# Interface substitutions in a nanobody against a PqqD family protein

The target is a PqqD family protein from Aquirufa: MNYIFNEERVLLTQLGEEGVLYDIQTNEYFTLNETLFIIVDGIKNGLTLTEIGEVLMNQYDIDKELCHQEMTKGIQQLLEKDIISEQKNA

The starting nanobody, numbered sequentially rather than by an antibody scheme, is: QWQLVESGGGLVQAGGSLRLSCTASGFPIRFHIMGWYRQTAGNEREWVAFISSRGKTNYADSVKGRFTISRDNAKNTVYLQMNSLKPEDTAVYYCAAIDPRRFFRSWGQGTPVTVSS

This is the structural model for those sequences.
């Protein structure tokens, strides 16, 4: 399952190790913690989930199981806010 | 300029071995996650192996136990030792560098590997 960043709807700005999203349609800001920023920015730059996982494991020195749990949670939050969308049959 | 250059590909019989090399110029690899991918005609590139900036390795299931990734930061080079090669390992192999701070992936030009039966 591939994901895409909804770049025509949201603007991503890096703020230190975290990020800020601006939703053009609602005029609202949403802050991203460091983990969520890594996930969103990775998707925006065309990294696969496997590659994003390698970045998280490198950054936090965590194992694959914890990394999977954190990525699953982060992806769900990003989908719920329409920051990313599922791409059928990549 | 920033470059990744692969070498060591070629023609080998099934059961044989090859060692691929990838040398970076223009940047030091010591802070990068390094990896190898491969691509067959008509298919997307698939991940083969990663090695973290601290030397921790991860392998695709299809190559575990046969392939070994390693790095030599002093030579700015990453290696892929491929043993017990099978015809299905035939592909163009690409080196990749992932900058974990910028989330940017760089590719080499690729080195073809052909495994004959």
């Amino acid at each position: 399952m591939n994901y895409i960043f909804n770049e025509e709807r949201v603007l991503l700005t890096q703020l230190g190790e975290e990020g800020v999203l601006y939703d053009i349609q609602t005029n609202e800001y949403f802050t991203l913690n460091e983990t969520l920023f890594i996930i969103v920015d990775g998707i925006k730059n065309g990294l696969t989930l496997t590659e994003i996982g390698e970045v998280l494991m490198n950054q936090y020195d965590i194992d694959k199981e914890l990394c999977h749990q954190e990525m699953t949670k982060g992806i769900q939050q990003l989908l719920e806010k329409d920051i990313i969308s599922e791409q059928k049959n990549a | 300029q920033w470059q990744l250059v692969e070498s060591g590909g070629g023609l080998v019989q099934a059961g044989g071995s090859l060692r691929l090399s990838c040398t970076a110029s223009g940047f030091p690899i010591r802070f990068h996650i390094m990896g190898w991918y491969r691509q067959t005609a008509g298919n997307e590139r698939e991940w083969v192996a990663f090695i973290s900036s601290r030397g921790k390795t991860n392998y695709a299931d299809s190559v575990k136990g046969r392939f070994t990734i390693s790095r030599d930061n002093a030579k700015n080079t990453v290696y892929l030792q491929m043993n017990s090669l099978k015809p299905e390992d035939t592909a163009v192999y690409y080196c990749a560098a992932i900058d974990p701070r910028r989330f940017f992936r760089s590719w080499g030009q690729g080195t073809p590997v052909t495994v004959s039966s």

All structures and binding effects described here are predicted by computation; none is measured in the laboratory.

## CDR3 and CDR1 against the E51–N58 stretch of target helix

The first mutant carries I98N, replacing a CDR3 isoleucine that rests against target E51. On this prediction, I98N would make binding weaker than in the starting design, which remains the reference, the best design so far. No reliable pose emerges, but the polar amide probably cannot replace the isoleucine's nonpolar packing.

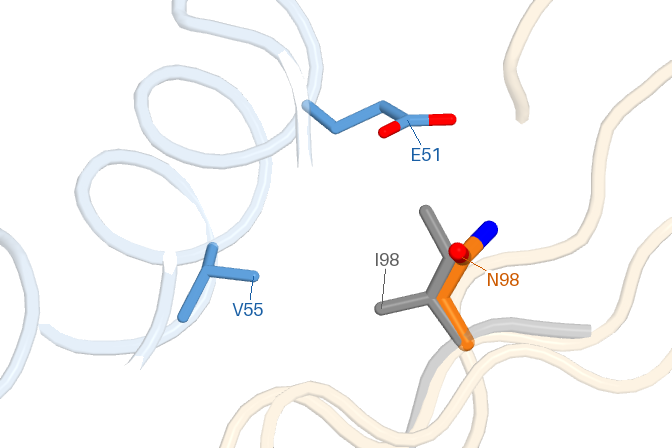
Binder I98N near target E51 and V55, overlaid on the reference pose, with the old side chain gray, the new one orange and target residues blue. In every panel, a dashed line is a polar contact in that particular model; only those that persist from model to model count as bonds in the text.

The next mutant pairs I33W with K56Y. Binder I33, in CDR1, lies against target E54, V55 and N58, while K56, in CDR2, only grazes target I62. The binding outlook for the pair is likely negative. The complex is not confidently placed; tryptophan may crowd the helix, although neither substitution can be blamed individually.

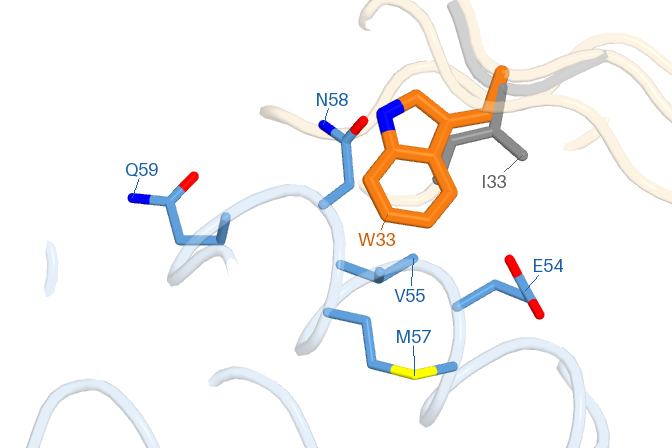
I33W overlaid on the reference pose, beside target E54, V55, M57, N58 and Q59.

I33Y alters the same helix contact alone. Checked in silico, it looks like a downgrade. Its pose is also uncertain, consistent with a site too confined for an aromatic ring.

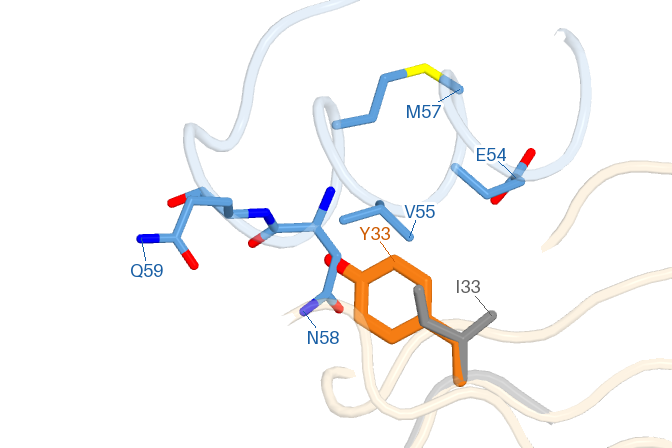
I33Y overlaid on the reference pose, beside target E54, V55, M57, N58 and Q59.

I33L exchanges that isoleucine for its isomer. The model suggests that this leaves affinity lower than before. Again there is no dependable pose. Since leucine preserves size and hydrophobicity, the position seems to depend on isoleucine's particular β-branched shape, which all three replacements lack.

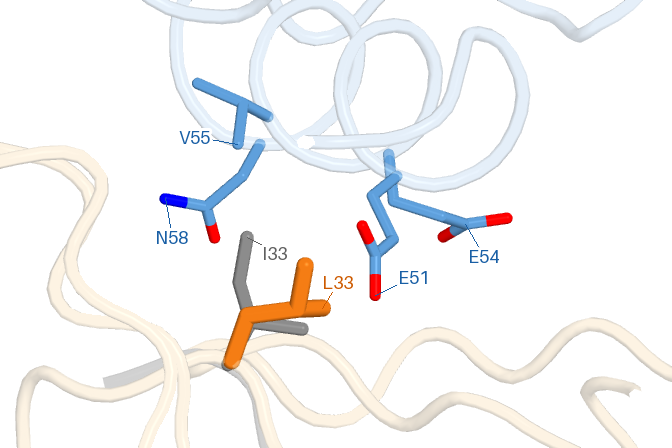
I33L with target E51, E54, V55 and N58.

## CDR2 at target N58

S53T modifies a CDR2 serine that hydrogen-bonds to target N58 through both backbone and side chain. The mutant is predicted to bind more strongly than the reference, and takes its place. Threonine keeps those bonds and also packs against target N58, plausibly through its added methyl group. Nearby, the binder's own N58 gains packing against target E54.

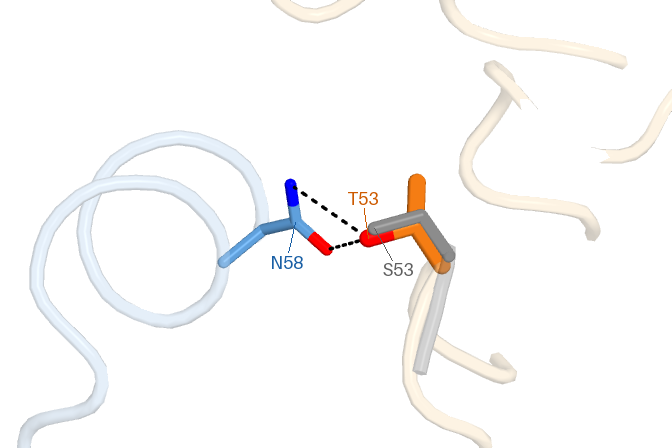
S53T beside target N58.

## CDR3 across the target's helices and connecting loop

F103I replaces a CDR3 ring that, in the current reference, contacts target F37, I38, D41 and V55. With this substitution, modelled binding improves, and I103 joins T53 in the reference. Isoleucine still touches target I38 and D41, and its backbone now hydrogen-bonds to target N45. Elsewhere, binder R54 gains a salt bridge to target D61, and binder P100 meets target Q59. A smaller side chain may let the loop settle closer.

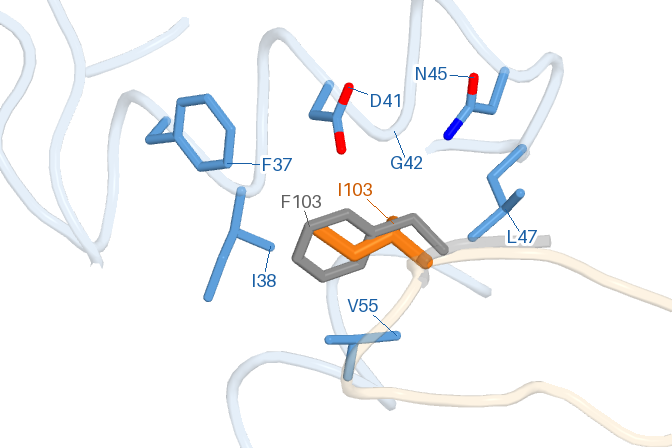
F103I among target F37, I38, D41, N45 and V55.

R105D reverses the charge of a CDR3 arginine that packs against target E51, forms a salt bridge with it and hydrogen-bonds to the backbone of target G46. On this prediction, binding would be far weaker. No pose is well defined, and repulsion between the new carboxylate and E51 is a likely cause.

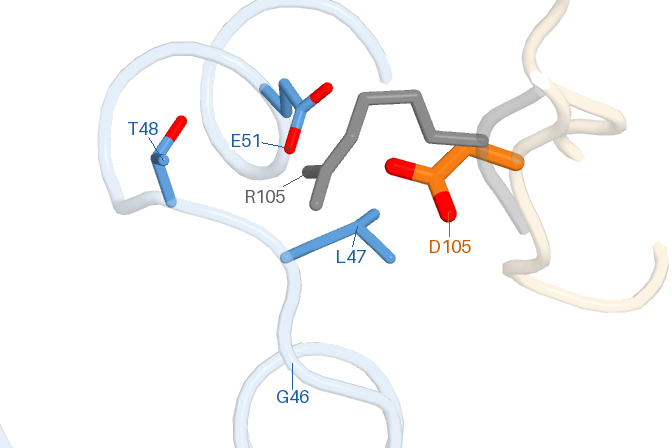
R105D with target G46, L47, T48 and E51.

R105Q gives the same position a neutral amide. The predicted outlook for binding is strongly negative. Glutamine hydrogen-bonds to target E51 but loses the salt bridge, the packing and the bond to target G46. Avoiding repulsion therefore appears insufficient: arginine's charge and reach probably both contribute.

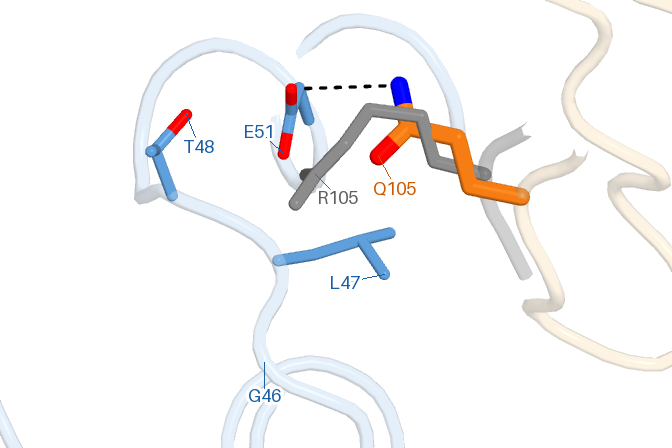
R105Q with target G46, L47, T48 and E51.

## CDR2 along the target's E54–K64 segment

T53D and R54E are made together. Binder T53 bonds to and packs against target N58, while binder R54 reaches that residue's backbone and pairs with target D61. In silico, the combination looks like a severe downgrade. The mutant cannot be placed reliably. Added negative charge plausibly suits this acidic surface poorly, though the separate effects are unresolved.

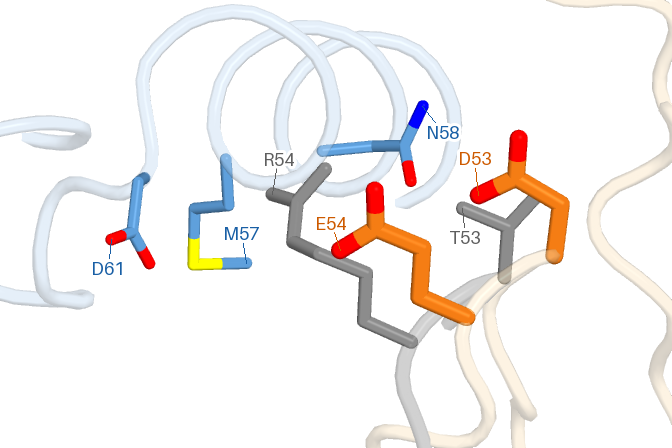
T53D and R54E near target M57, N58 and D61.

T53N changes the same threonine, accompanied by Y59A at a CDR2 tyrosine with no consistent target contact. The model suggests that the pair leaves affinity much lower than before. There is no trustworthy pose to explain this. Asparagine might fit poorly against target N58, or losing the tyrosine might unsettle the binder's loop.

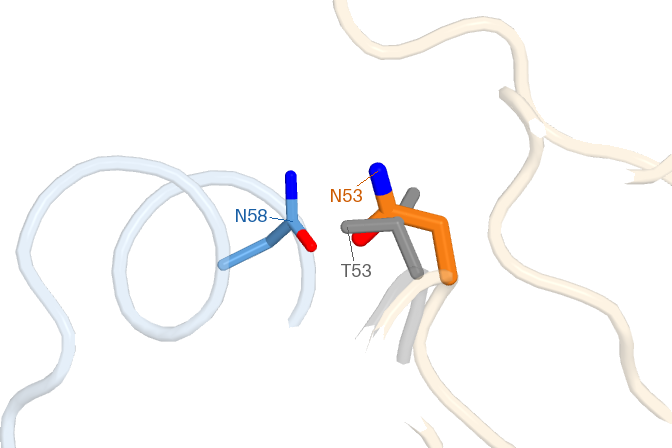
T53N beside target N58.

N58D concerns the binder's N58, which hydrogen-bonds to target E54 and K64. This mutant is computed to bind about as strongly as the reference and is not carried forward. Aspartate forms a salt bridge with target K64 but lies against the like-charged target E54, which also loses its contact with binder I33. The gain and the costs may cancel.

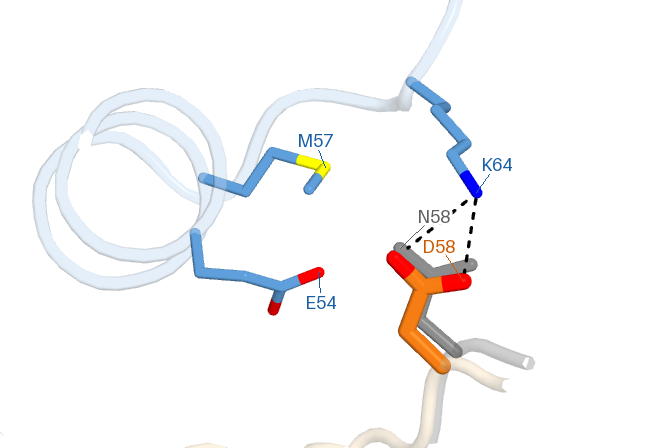
Binder N58D with target E54, M57 and K64.

F50R replaces a CDR2 phenylalanine that leans on target E54. Here, predicted binding becomes much worse. Although arginine could in principle pair with glutamate, no convincing pose results, suggesting that the ring's flat, nonpolar surface matters more than a complementary charge.

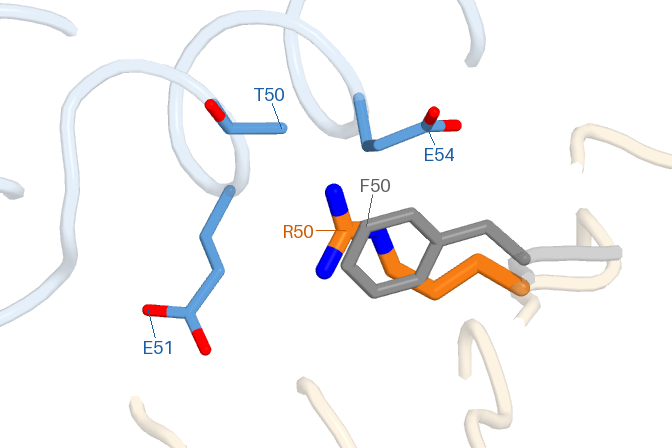
F50R with target T50, E51 and E54.

## CDR3 beside target D41 and N45

I103N and F104T alter adjacent CDR3 residues. Binder I103 touches target I38 and D41 and bonds through its backbone to target N45; F104 merely brushes target L47. On this prediction, the pair would make binding far stronger, and both substitutions enter the reference.

Binder N103 retains the backbone bond and the packing against target D41, and adds a hydrogen bond to that aspartate. Binder T104 rests against target N45, and binder R105 gains contact with target L47, although the contacts with target D61 and Q59 disappear. Compact polar residues seem to suit this polar patch, but neither substitution can take the credit alone.

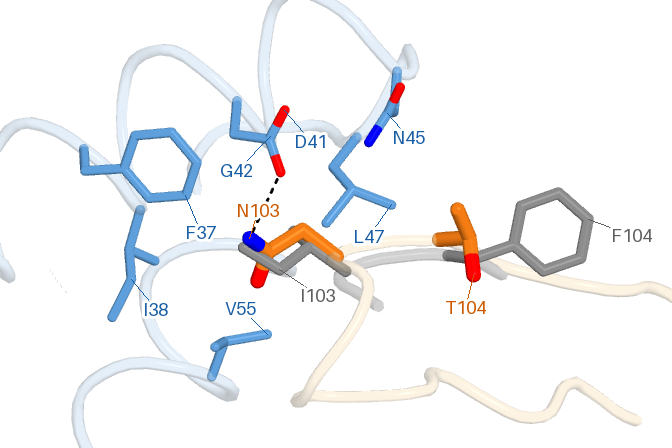
I103N and F104T among target I38, D41, N45 and L47.

N103D turns the amide bonded to target D41 into a carboxylate. The computed binding outlook is sharply negative. Aspartate keeps the backbone bond to target N45 and packs against target D41 and G42, but its hydrogen bond to D41 gives way to adjacent like charges. Binder T104 loses contact with target N45, while binder F50 gains contact with target E51. Because the shape scarcely changes, repulsion and the missing donor are the likely causes.

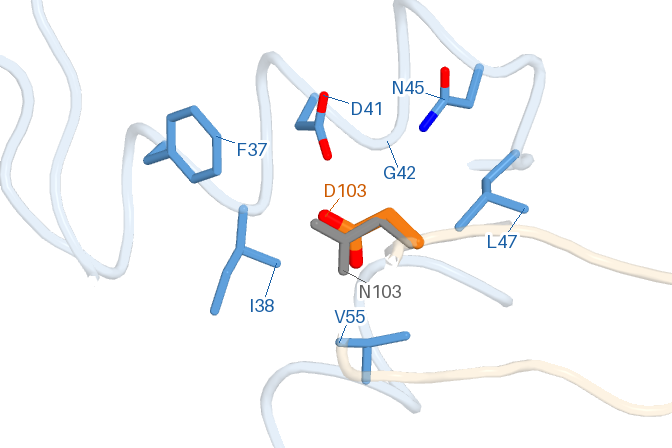
N103D among target I38, D41, G42 and N45.

## CDR2 and CDR3 along the target's E51–K64 segment

N58D is now made in the updated reference, where binder N58 hydrogen-bonds to target E54 and K64 and also packs against the latter. The model suggests that affinity stays roughly where it was, and asparagine is retained. As before, a salt bridge to target K64 seems offset by the nearby charge of target E54 and that residue's lost packing with binder I33.

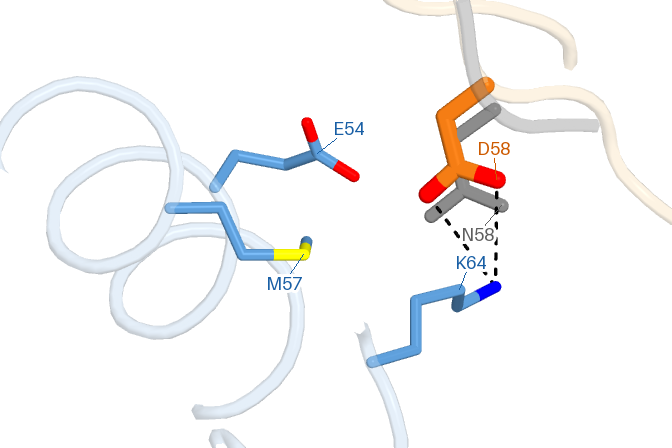
Binder N58D with target E54, M57 and K64.

S52F and I98L replace a CDR2 serine that scarcely reaches target N58 and the CDR3 isoleucine resting on target E51. The mutant is expected to bind far less strongly than the reference, which is kept. Its pose is unresolved. Phenylalanine may crowd the helix, or leucine may pack less well, but their contributions cannot be separated.

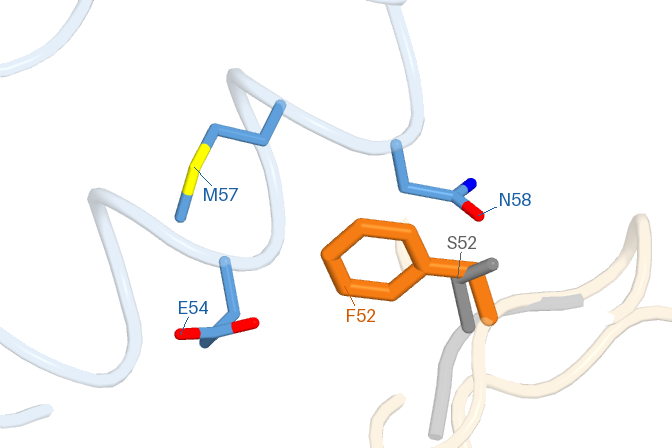
S52F with target E54, M57 and N58.

## The interface as a whole

The highest-ranked design carries S53T, F103N and F104T and is predicted to bind far better than the starting nanobody.

Its sequence is: QWQLVESGGGLVQAGGSLRLSCTASGFPIRFHIMGWYRQTAGNEREWVAFISTRGKTNYADSVKGRFTISRDNAKNTVYLQMNSLKPEDTAVYYCAAIDPRRNTRSWGQGTPVTVSS

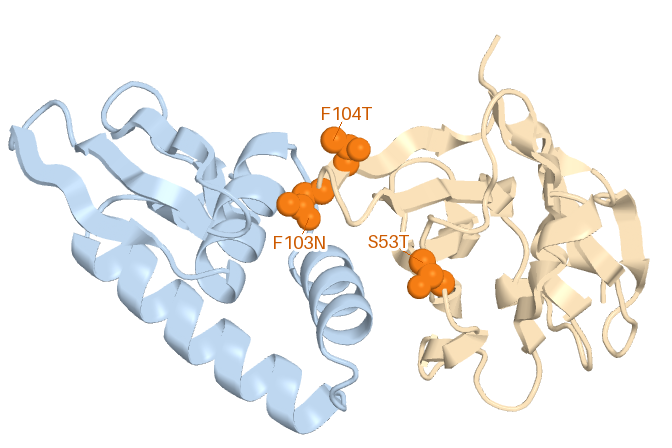
The final complex, with the target pale blue, the binder pale orange and side chains that differ from the start as orange spheres.

The predictions favor a binder that covers the target's T50–N58 helical stretch with closely fitting hydrophobic residues: isoleucines at 33 and 98 and phenylalanine at 50. Framework Y37 and W47 add contacts to target E51 and T50, respectively, though neither is varied. Around this core, the preferred binder residues are threonine at 53 for target N58, arginine at 105 for target E51 and G46, and the small, neutral polar pair N103 and T104 for target D41 and N45. Binder position 58 accepts asparagine or aspartate, probably because a target lysine offers compensation.

The same predictions argue against acidic residues at binder positions 103 and 105, or at 53 and 54 together, against removing the charge at 105, and against making the hydrophobic core bulkier, more polar or differently branched.